Sequence changes in a minibinder against SixA

The target was the phosphohistidine phosphatase SixA from Cyclobacteriaceae.

Target sequence: MKQLFLLRHGEAGFSQGSDFQRQLTEKGRENLVRMGKSLDKKLKSVDLMYCSTAQRTMETADLIGKYITIKESMFTKVIYHGDMGDMIALLEKTSSSVDSCLLVGHNPTISLLLAHLSDENYLGLQPGMMAVIDLEISEWKMIGFGTGILKEIIQ

Starting binder sequence: LSELERIMNFEQQDKFPDERINASHAELRGLGFSKKEALEIIATAFGRVGRALLGVQPSKAQLKAAYDKAYAEALAEGKARKQ

Here is the predicted structure of the unmutated complex.
Amino acid sequence: MKQLFLLRHGEAGFSQGSDFQRQLTEKGRENLVRMGKSLDKKLKSVDLMYCSTAQRTMETADLIGKYITIKESMFTKVIYHGDMGDMIALLEKTSSSVDSCLLVGHNPTISLLLAHLSDENYLGLQPGMMAVIDLEISEWKMIGFGTGILKEIIQ
Amino acid sequence: LSELERIMNFEQQDKFPDERINASHAELRGLGFSKKEALEIIATAFGRVGRALLGVQPSKAQLKAAYDKAYAEALAEGKARKQ
Repeated sequence: MKQLFLLRHGEAGFSQGSDFQRQLTEKGRENLVRMGKSLDKKLKSVDLMYCSTAQRTMETADLIGKYITIKESMFTKVIYHGDMGDMIALLEKTSSSVDSCLLVGHNPTISLLLAHLSDENYLGLQPGMMAVIDLEISEWKMIGFGTGILKEIIQ
Repeated sequence: LSELERIMNFEQQDKFPDERINASHAELRGLGFSKKEALEIIATAFGRVGRALLGVQPSKAQLKAAYDKAYAEALAEGKARKQ
């Protein structure tokens, strides 16, 4: 059995530059700290994190990393501009030695991924929410529609 | 500018993306697409929106126009695959 954690970045503000440069708001940071403190009771570590290279997702990962151990990280723009199929392709290639994976990304794509993997109706994750999915698979290449059970949403 | 900041925070669970996803899903189900197929079509549409608006901080009108176009294209492709 594999575990997947889907995290939508925290609340972000307007950028005078590009969307890529949008930073977390003060409220977004405070909410992530609060959520991170509650994670300390539920989640100690993840084996691998995939994280978008957008500023707001990197800031989110940095804050969460103060409360859980992230053993290995991969930052990629694919999560910033890719669709649900691109997320699945990324997860499919994950080493079989990885048992727990965190994906830090963007709506609506990660919420569509949640609905797809868990065979749930669409539910838009709010900023900073983390979905916990137990995947009924032995290898990541088996990931697909309905292979997971949504266990919890942490906020 | 606080009103503008609220508008630019479309990434929260706000009305527009979620409402359009739910409406599109209902339409696709009514056309005979399975739940899996409907989600894939919607996901393709939003992927195209993301690519079309890459780096842009769009207005609601821009987002709506981009989605309507992308959804029509993804729906047409979905219908072709069922043949």

All structures and binding outcomes here came from computation, and none was measured experimentally.

Round 1 tested Phe46Met in the binder's second helix, where the phenylalanine rested against the target's Pro108. The change seemed to leave predicted affinity lower. The methionine reached target Pro108 and Leu112, but the pose shifted, bringing binder Asp14 against target Arg8 and His9. A rigid ring may have seated the helix better than a flexible chain did. The starting design remained the parent, the best design so far.

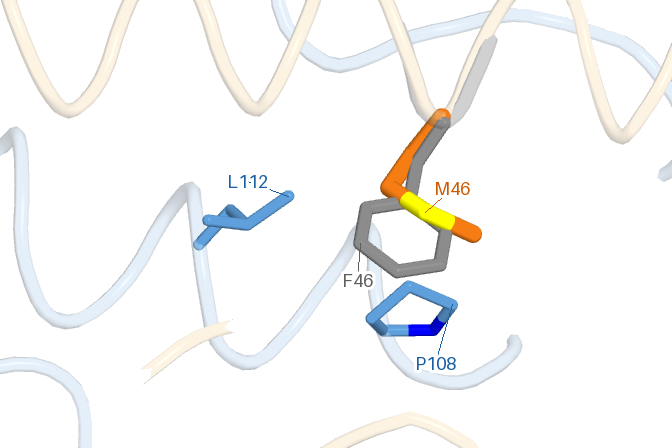
Phe46Met beside target Pro108 and Leu112, with the old side chain gray, the new one orange and target residues blue. Throughout, dashed lines are the polar contacts of just the one model drawn; some don't hold up in repeat predictions, and the text doesn't count them.

Round 2 made Phe10Asp in the first helix, at a residue with no lasting target contact. Predicted affinity after the change was improved. The aspartate formed a salt bridge with target Arg22, hydrogen-bonded to the backbone of Ala12 and lay against Glu11. A carboxylate probably suited this polar loop region better than a hydrophobic ring. This variant became the parent.

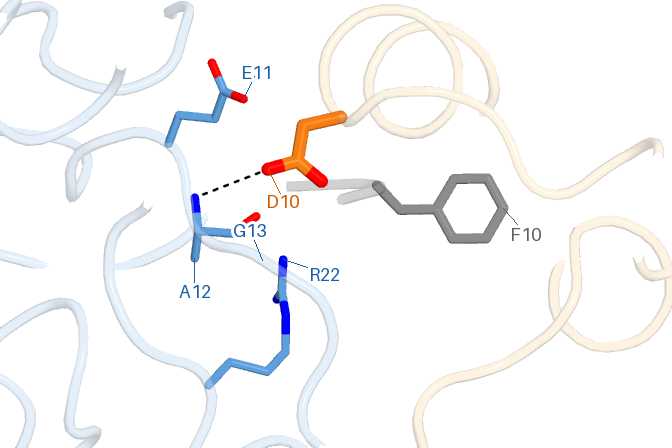
Phe10Asp near target Glu11, Ala12, Gly13 and Arg22, with the old binder laid onto the new pose.

Round 3 tried Lys35Arg in the second helix. The lysine made a salt bridge with target Asp119 and hydrogen-bonded to its backbone. Following the change, the target was expected to be bound about as well as by the parent. Arginine kept both interactions and added hydrogen bonds to target Asn121 and the Glu120 backbone, which apparently counted for little. Lys35 stayed.

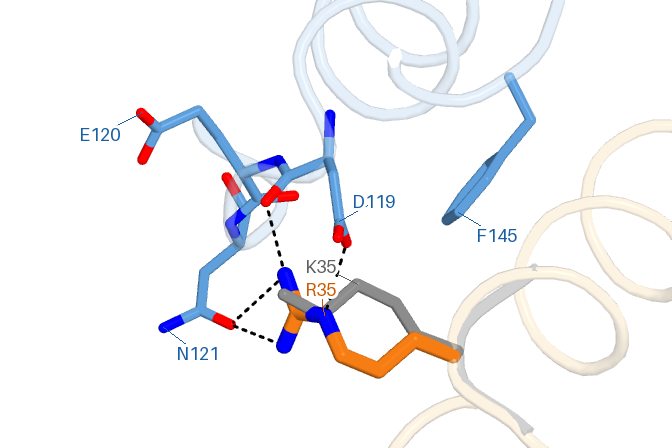
Lys35Arg with target Asp119, Glu120, Asn121 and Phe145.

Round 4 introduced Leu28Ile at a first-helix position with no stable contact to the target. In silico, affinity declined sharply relative to the parent. The isoleucine made no stable contact either, but binder Ile21 lost touch with target Leu112. Branching close to the backbone may have disturbed the binder's own packing, although the contacts alone did not explain so large a drop. Leu28 was kept.

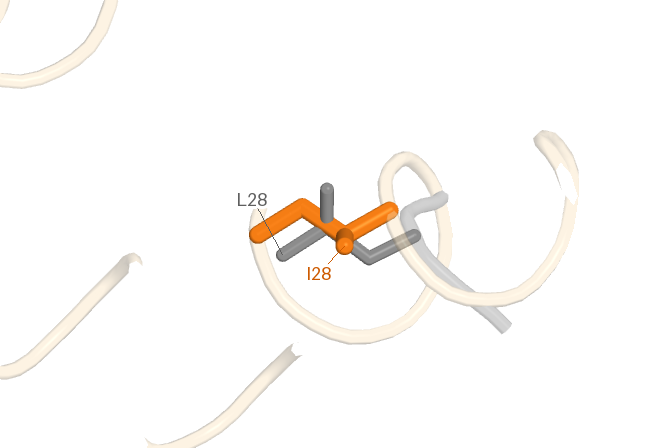
Leu28Ile, with no target residue close enough to be drawn.

Round 5 combined Lys35Tyr/Gln57Glu. Lys35 paired with target Asp119, while Gln57, in a binder loop, lay against target Phe14, Ser15, Asp19 and Arg22 and hydrogen-bonded to the backbones of Ser15 and Gly17. The pair left the predicted hold on the target far looser, and the complex could not be modelled reliably. Glutamate lacks glutamine's hydrogen-bond donor and might have been repelled by Asp19, while tyrosine removed a positive charge and added bulk. Neither change could be singled out, and both were dropped.

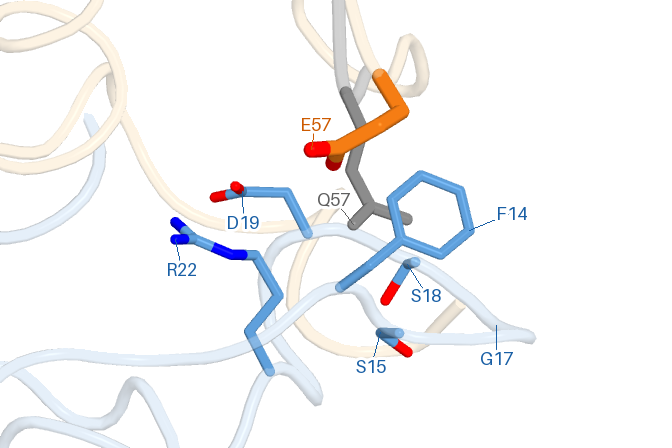
Gln57Glu with target Phe14, Ser15, Gly17, Ser18, Asp19 and Arg22, the variant laid onto the earlier design's pose.

Round 6 paired Ile7Pro, in a loop near the binder's N-terminus, with Lys60Tyr, in the third helix. Neither old residue touched the target consistently. Together they appeared to leave predicted affinity higher. Pro7 settled against target Phe14, while Tyr60 made no lasting contact. Binder Pro17 gained target Pro108, which binder Ile21 lost, and binder Asp18 lost its hydrogen bond and packing with target Tyr122. Proline may have stiffened the loop and offered the aromatic ring a good partner, but the changes were not tested separately. Both entered the parent.

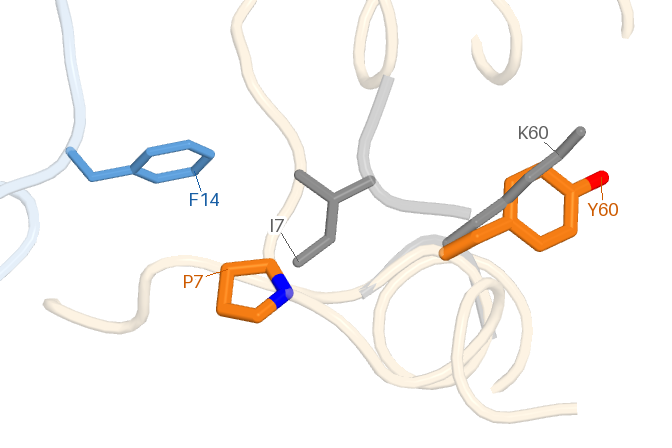
Ile7Pro/Lys60Tyr and target Phe14, with the old binder laid onto the new pose.

Round 7 made Lys35His, replacing the lysine that bonded to the side chain and backbone of target Asp119. Computed affinity was essentially unchanged. The histidine lay against target Asp119 and Phe145 and hydrogen-bonded to the Glu120 backbone. Elsewhere, binder Leu39 reached target His116, binder Ile42 reached Leu112, and binder Arg51 formed a salt bridge with Asp83. Either these contacts offset the lost ion pair or that pair mattered little. The parent stood.

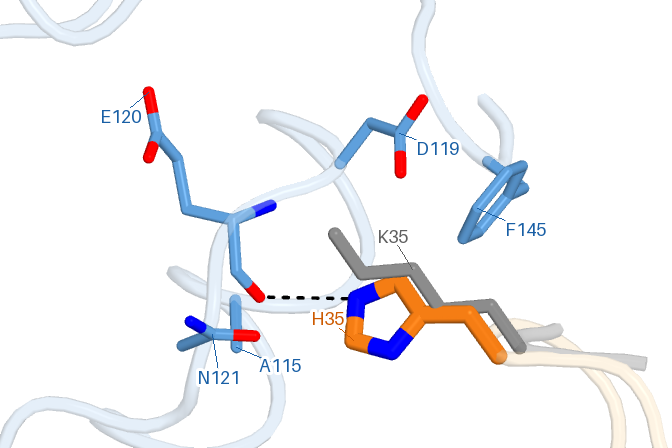
Lys35His with target Ala115, Asp119, Glu120, Asn121 and Phe145.

Round 8 tested Leu39Ile in the second helix, where the leucine sat against target Ala115. The target was predicted to be bound about as well as before. Isoleucine touched target Leu112 and His116 in addition to Ala115, so this helical surface seemed to accept either shape without rewarding the wider contact. The change was not carried forward.

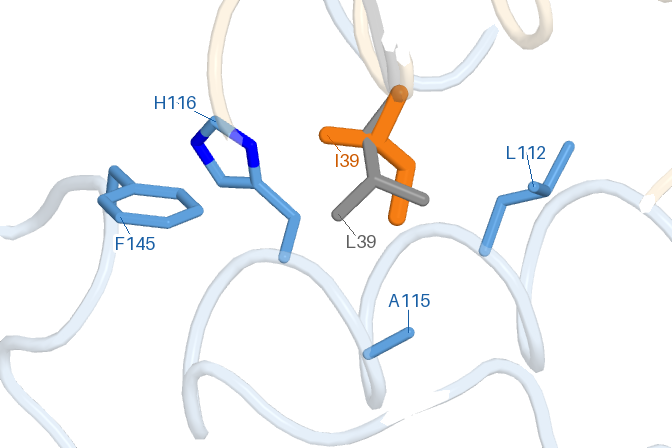
Leu39Ile with target Leu112, Ala115, His116 and Phe145.

Round 9 tried Ile21Ser in the first helix. The isoleucine nestled against target Leu112 and Tyr122. Modelled affinity declined relative to the parent. Serine kept only Tyr122, although binder Arg51 again paired with target Asp83. A small polar side chain probably left the hydrophobic patch poorly covered, so Ile21 was retained.

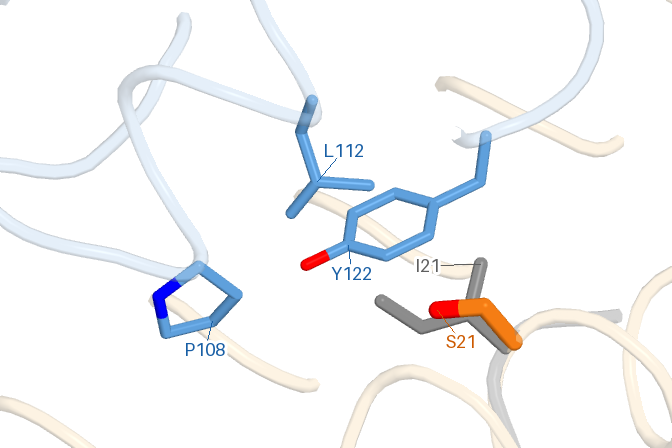
Ile21Ser with target Pro108, Leu112 and Tyr122.

Round 10 returned to the partner of target Asp119 with Lys35Ser. The change left the predicted hold about as it was. Serine only grazed target Asp119 and Phe145, and binder Asn22 gained a hydrogen bond to the target's Tyr122 backbone. With arginine, histidine and serine all tolerated, the salt bridge looked dispensable, perhaps because water competed for it. The parent kept its lysine.

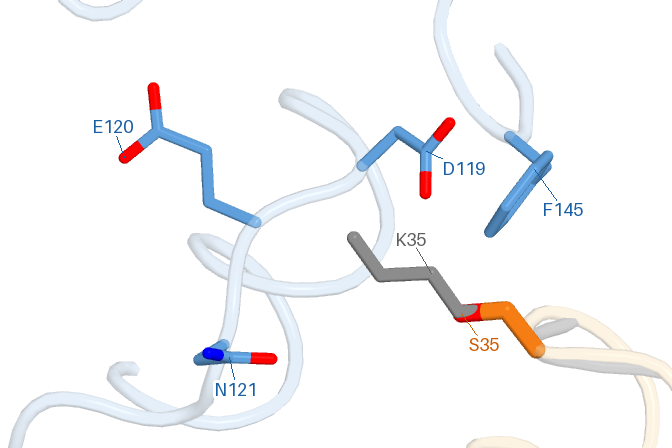
Lys35Ser with target Asp119, Glu120, Asn121 and Phe145.

Round 11 combined Asp10Trp/Val56Asn. Asp10 bonded to target Arg22 and the Ala12 backbone, while Val56, in a binder loop, just brushed target Asp19. The pair seemed to leave predicted affinity lower. Trp10 merely leaned on target Glu11, and Asn56 remained marginal. Binder Phe46 lost target Leu112, while binder Asp18, Ile42 and Arg51 gained target Tyr122, Leu112 and Asp83, respectively. Losing the carboxylate was the likelier cause, given round 2, though an effect of Asn56 could not be excluded. Neither change was kept.

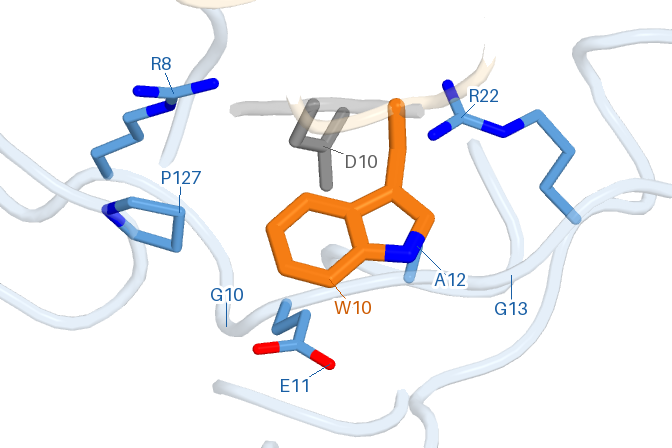
Asp10Trp with target Arg8, Gly10, Glu11, Ala12, Gly13, Arg22 and Pro127.

Round 12 made Leu39Gln, at the leucine facing target Ala115. Predicted affinity afterward was about the same. Glutamine lay along target His116 and hydrogen-bonded to it and to the Glu120 backbone, and the salt bridge from binder Arg51 to target Asp83 reappeared. Polar contacts apparently could stand in for hydrophobic ones here. Leu39 stayed in the parent.

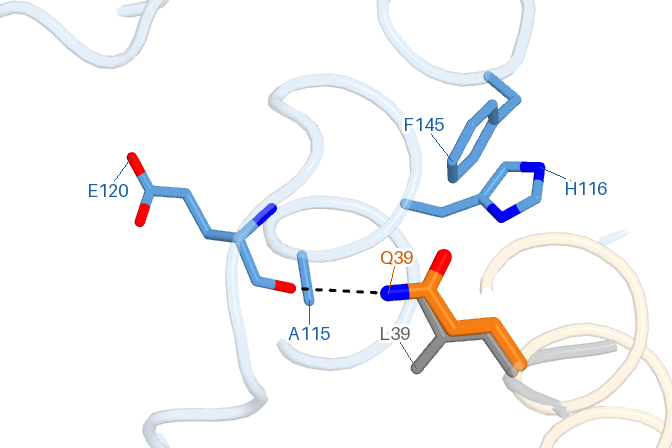
Leu39Gln with target Ala115, His116, Glu120 and Phe145.

Round 13 tested Arg51Lys in the second helix, where the arginine made only glancing contact with target His81 and Asp83. The target was expected to be bound about as well as by the parent. Lysine found no regular partner. The position seemed to contribute little, consistent with the Asp83 salt bridge having appeared in several variants that were no better. Arg51 remained.

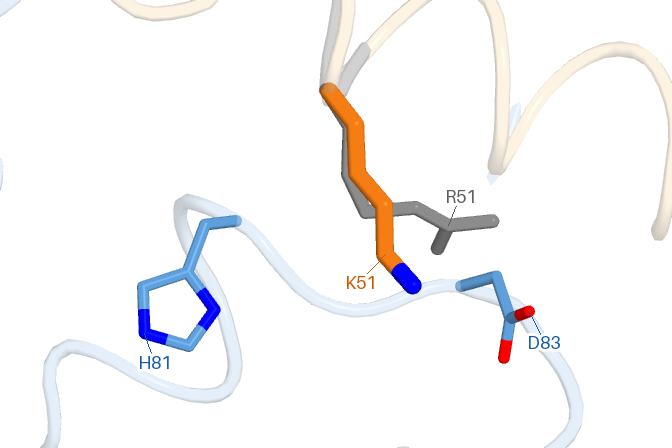
Arg51Lys with target His81 and Asp83.

Round 14 introduced Asp18Ser in the first helix, where the aspartate by then only skimmed target Tyr122 and Gly124. In silico, affinity was on par with the parent. Serine stayed in faint contact with Tyr122, and binder Arg51 once more reached target Asp83. There was probably little interaction to lose at position 18, and the parent was left as it was.

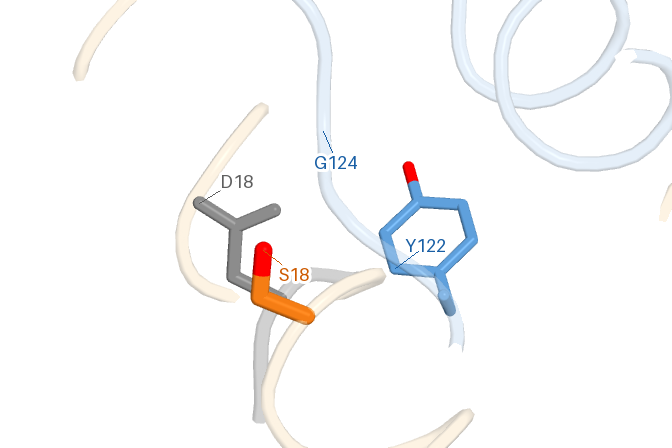
Asp18Ser with target Tyr122 and Gly124.

Round 15 tried Pro17Tyr in the first helix, where the proline touched target Pro108. The change left the predicted hold on the target tighter. Tyrosine covered both Asn107 and Pro108. Binder Lys35, Ile42 and Gln57 also gained contact with target Glu120, Leu112 and Ser18, respectively. The larger ring probably filled this surface better, and removing a helical proline may have helped the backbone. This variant became the parent.

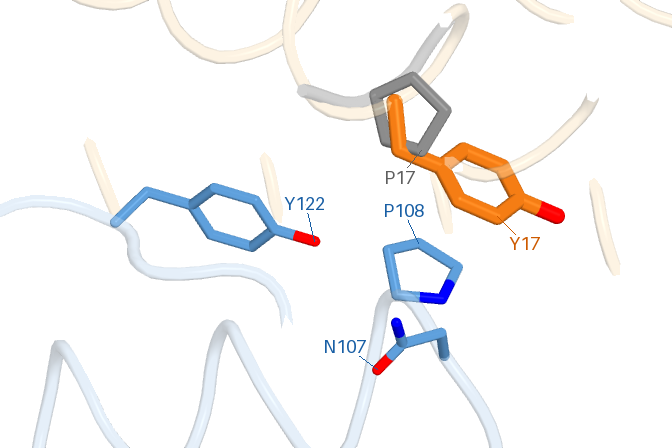
Pro17Tyr with target Asn107, Pro108 and Tyr122.

Round 16 made Asp14Thr in the first helix. The aspartate formed a salt bridge with target Arg8 and a hydrogen bond with Asn107. The change appeared to leave predicted affinity where it was. Threonine hydrogen-bonded to Arg8, and binder Asp10 gained contact with target Pro127. A neutral polar group seemed sufficient, perhaps because Asp10 supplied negative charge nearby. The change was not adopted.

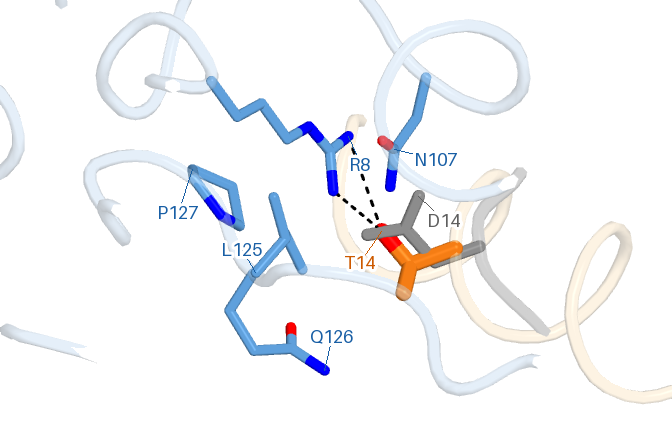
Asp14Thr with target Arg8, Asn107, Leu125, Gln126 and Pro127.

The best design overall came from round 15 and carried Ile7Pro/Phe10Asp/Pro17Tyr/Lys60Tyr. It was predicted to bind far better than the starting design, with a confidently modelled interface.

Final binder sequence: LSELERPMNDEQQDKFYDERINASHAELRGLGFSKKEALEIIATAFGRVGRALLGVQPSYAQLKAAYDKAYAEALAEGKARKQ

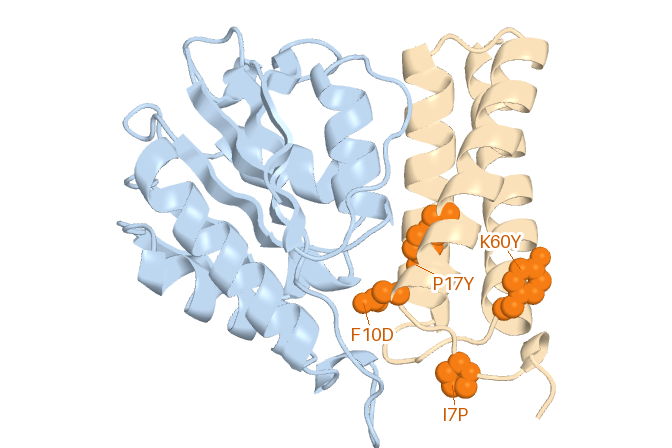
The whole final complex, with the target pale blue, the binder pale orange and the side chains that differ from the start as orange spheres.

For this target, the predictions favored an acidic residue at binder position 10, where aspartate ended up bridging target Arg8 and Arg22 and bonding to the Ala12 backbone. They also favored hydrophobic cover around target Pro108, Leu112 and Tyr122, supplied by aromatic rings at binder positions 17 and 46 and isoleucine at 21. Binder Pro7, against target Phe14, was favored only in combination with Tyr60.

In the final model, binder Gln57 hydrogen-bonded to the target backbone at Ser15 and Gly17, making its amide worth preserving, though it was never changed alone. Binder Lys36, Glu40, Ile42, Ala43, Leu54 and Gly55 also lined the interface but went untested. Binder positions 14, 18, 35, 39 and 51 tolerated the single changes tried, and extra contacts there brought no predicted gain.

The predictions argued against a small polar residue at binder position 21, methionine at 46, and the pairs Asp10Trp/Val56Asn and Lys35Tyr/Gln57Glu. They also strongly favored keeping binder Leu28, where even a conservative change outside the interface was costly.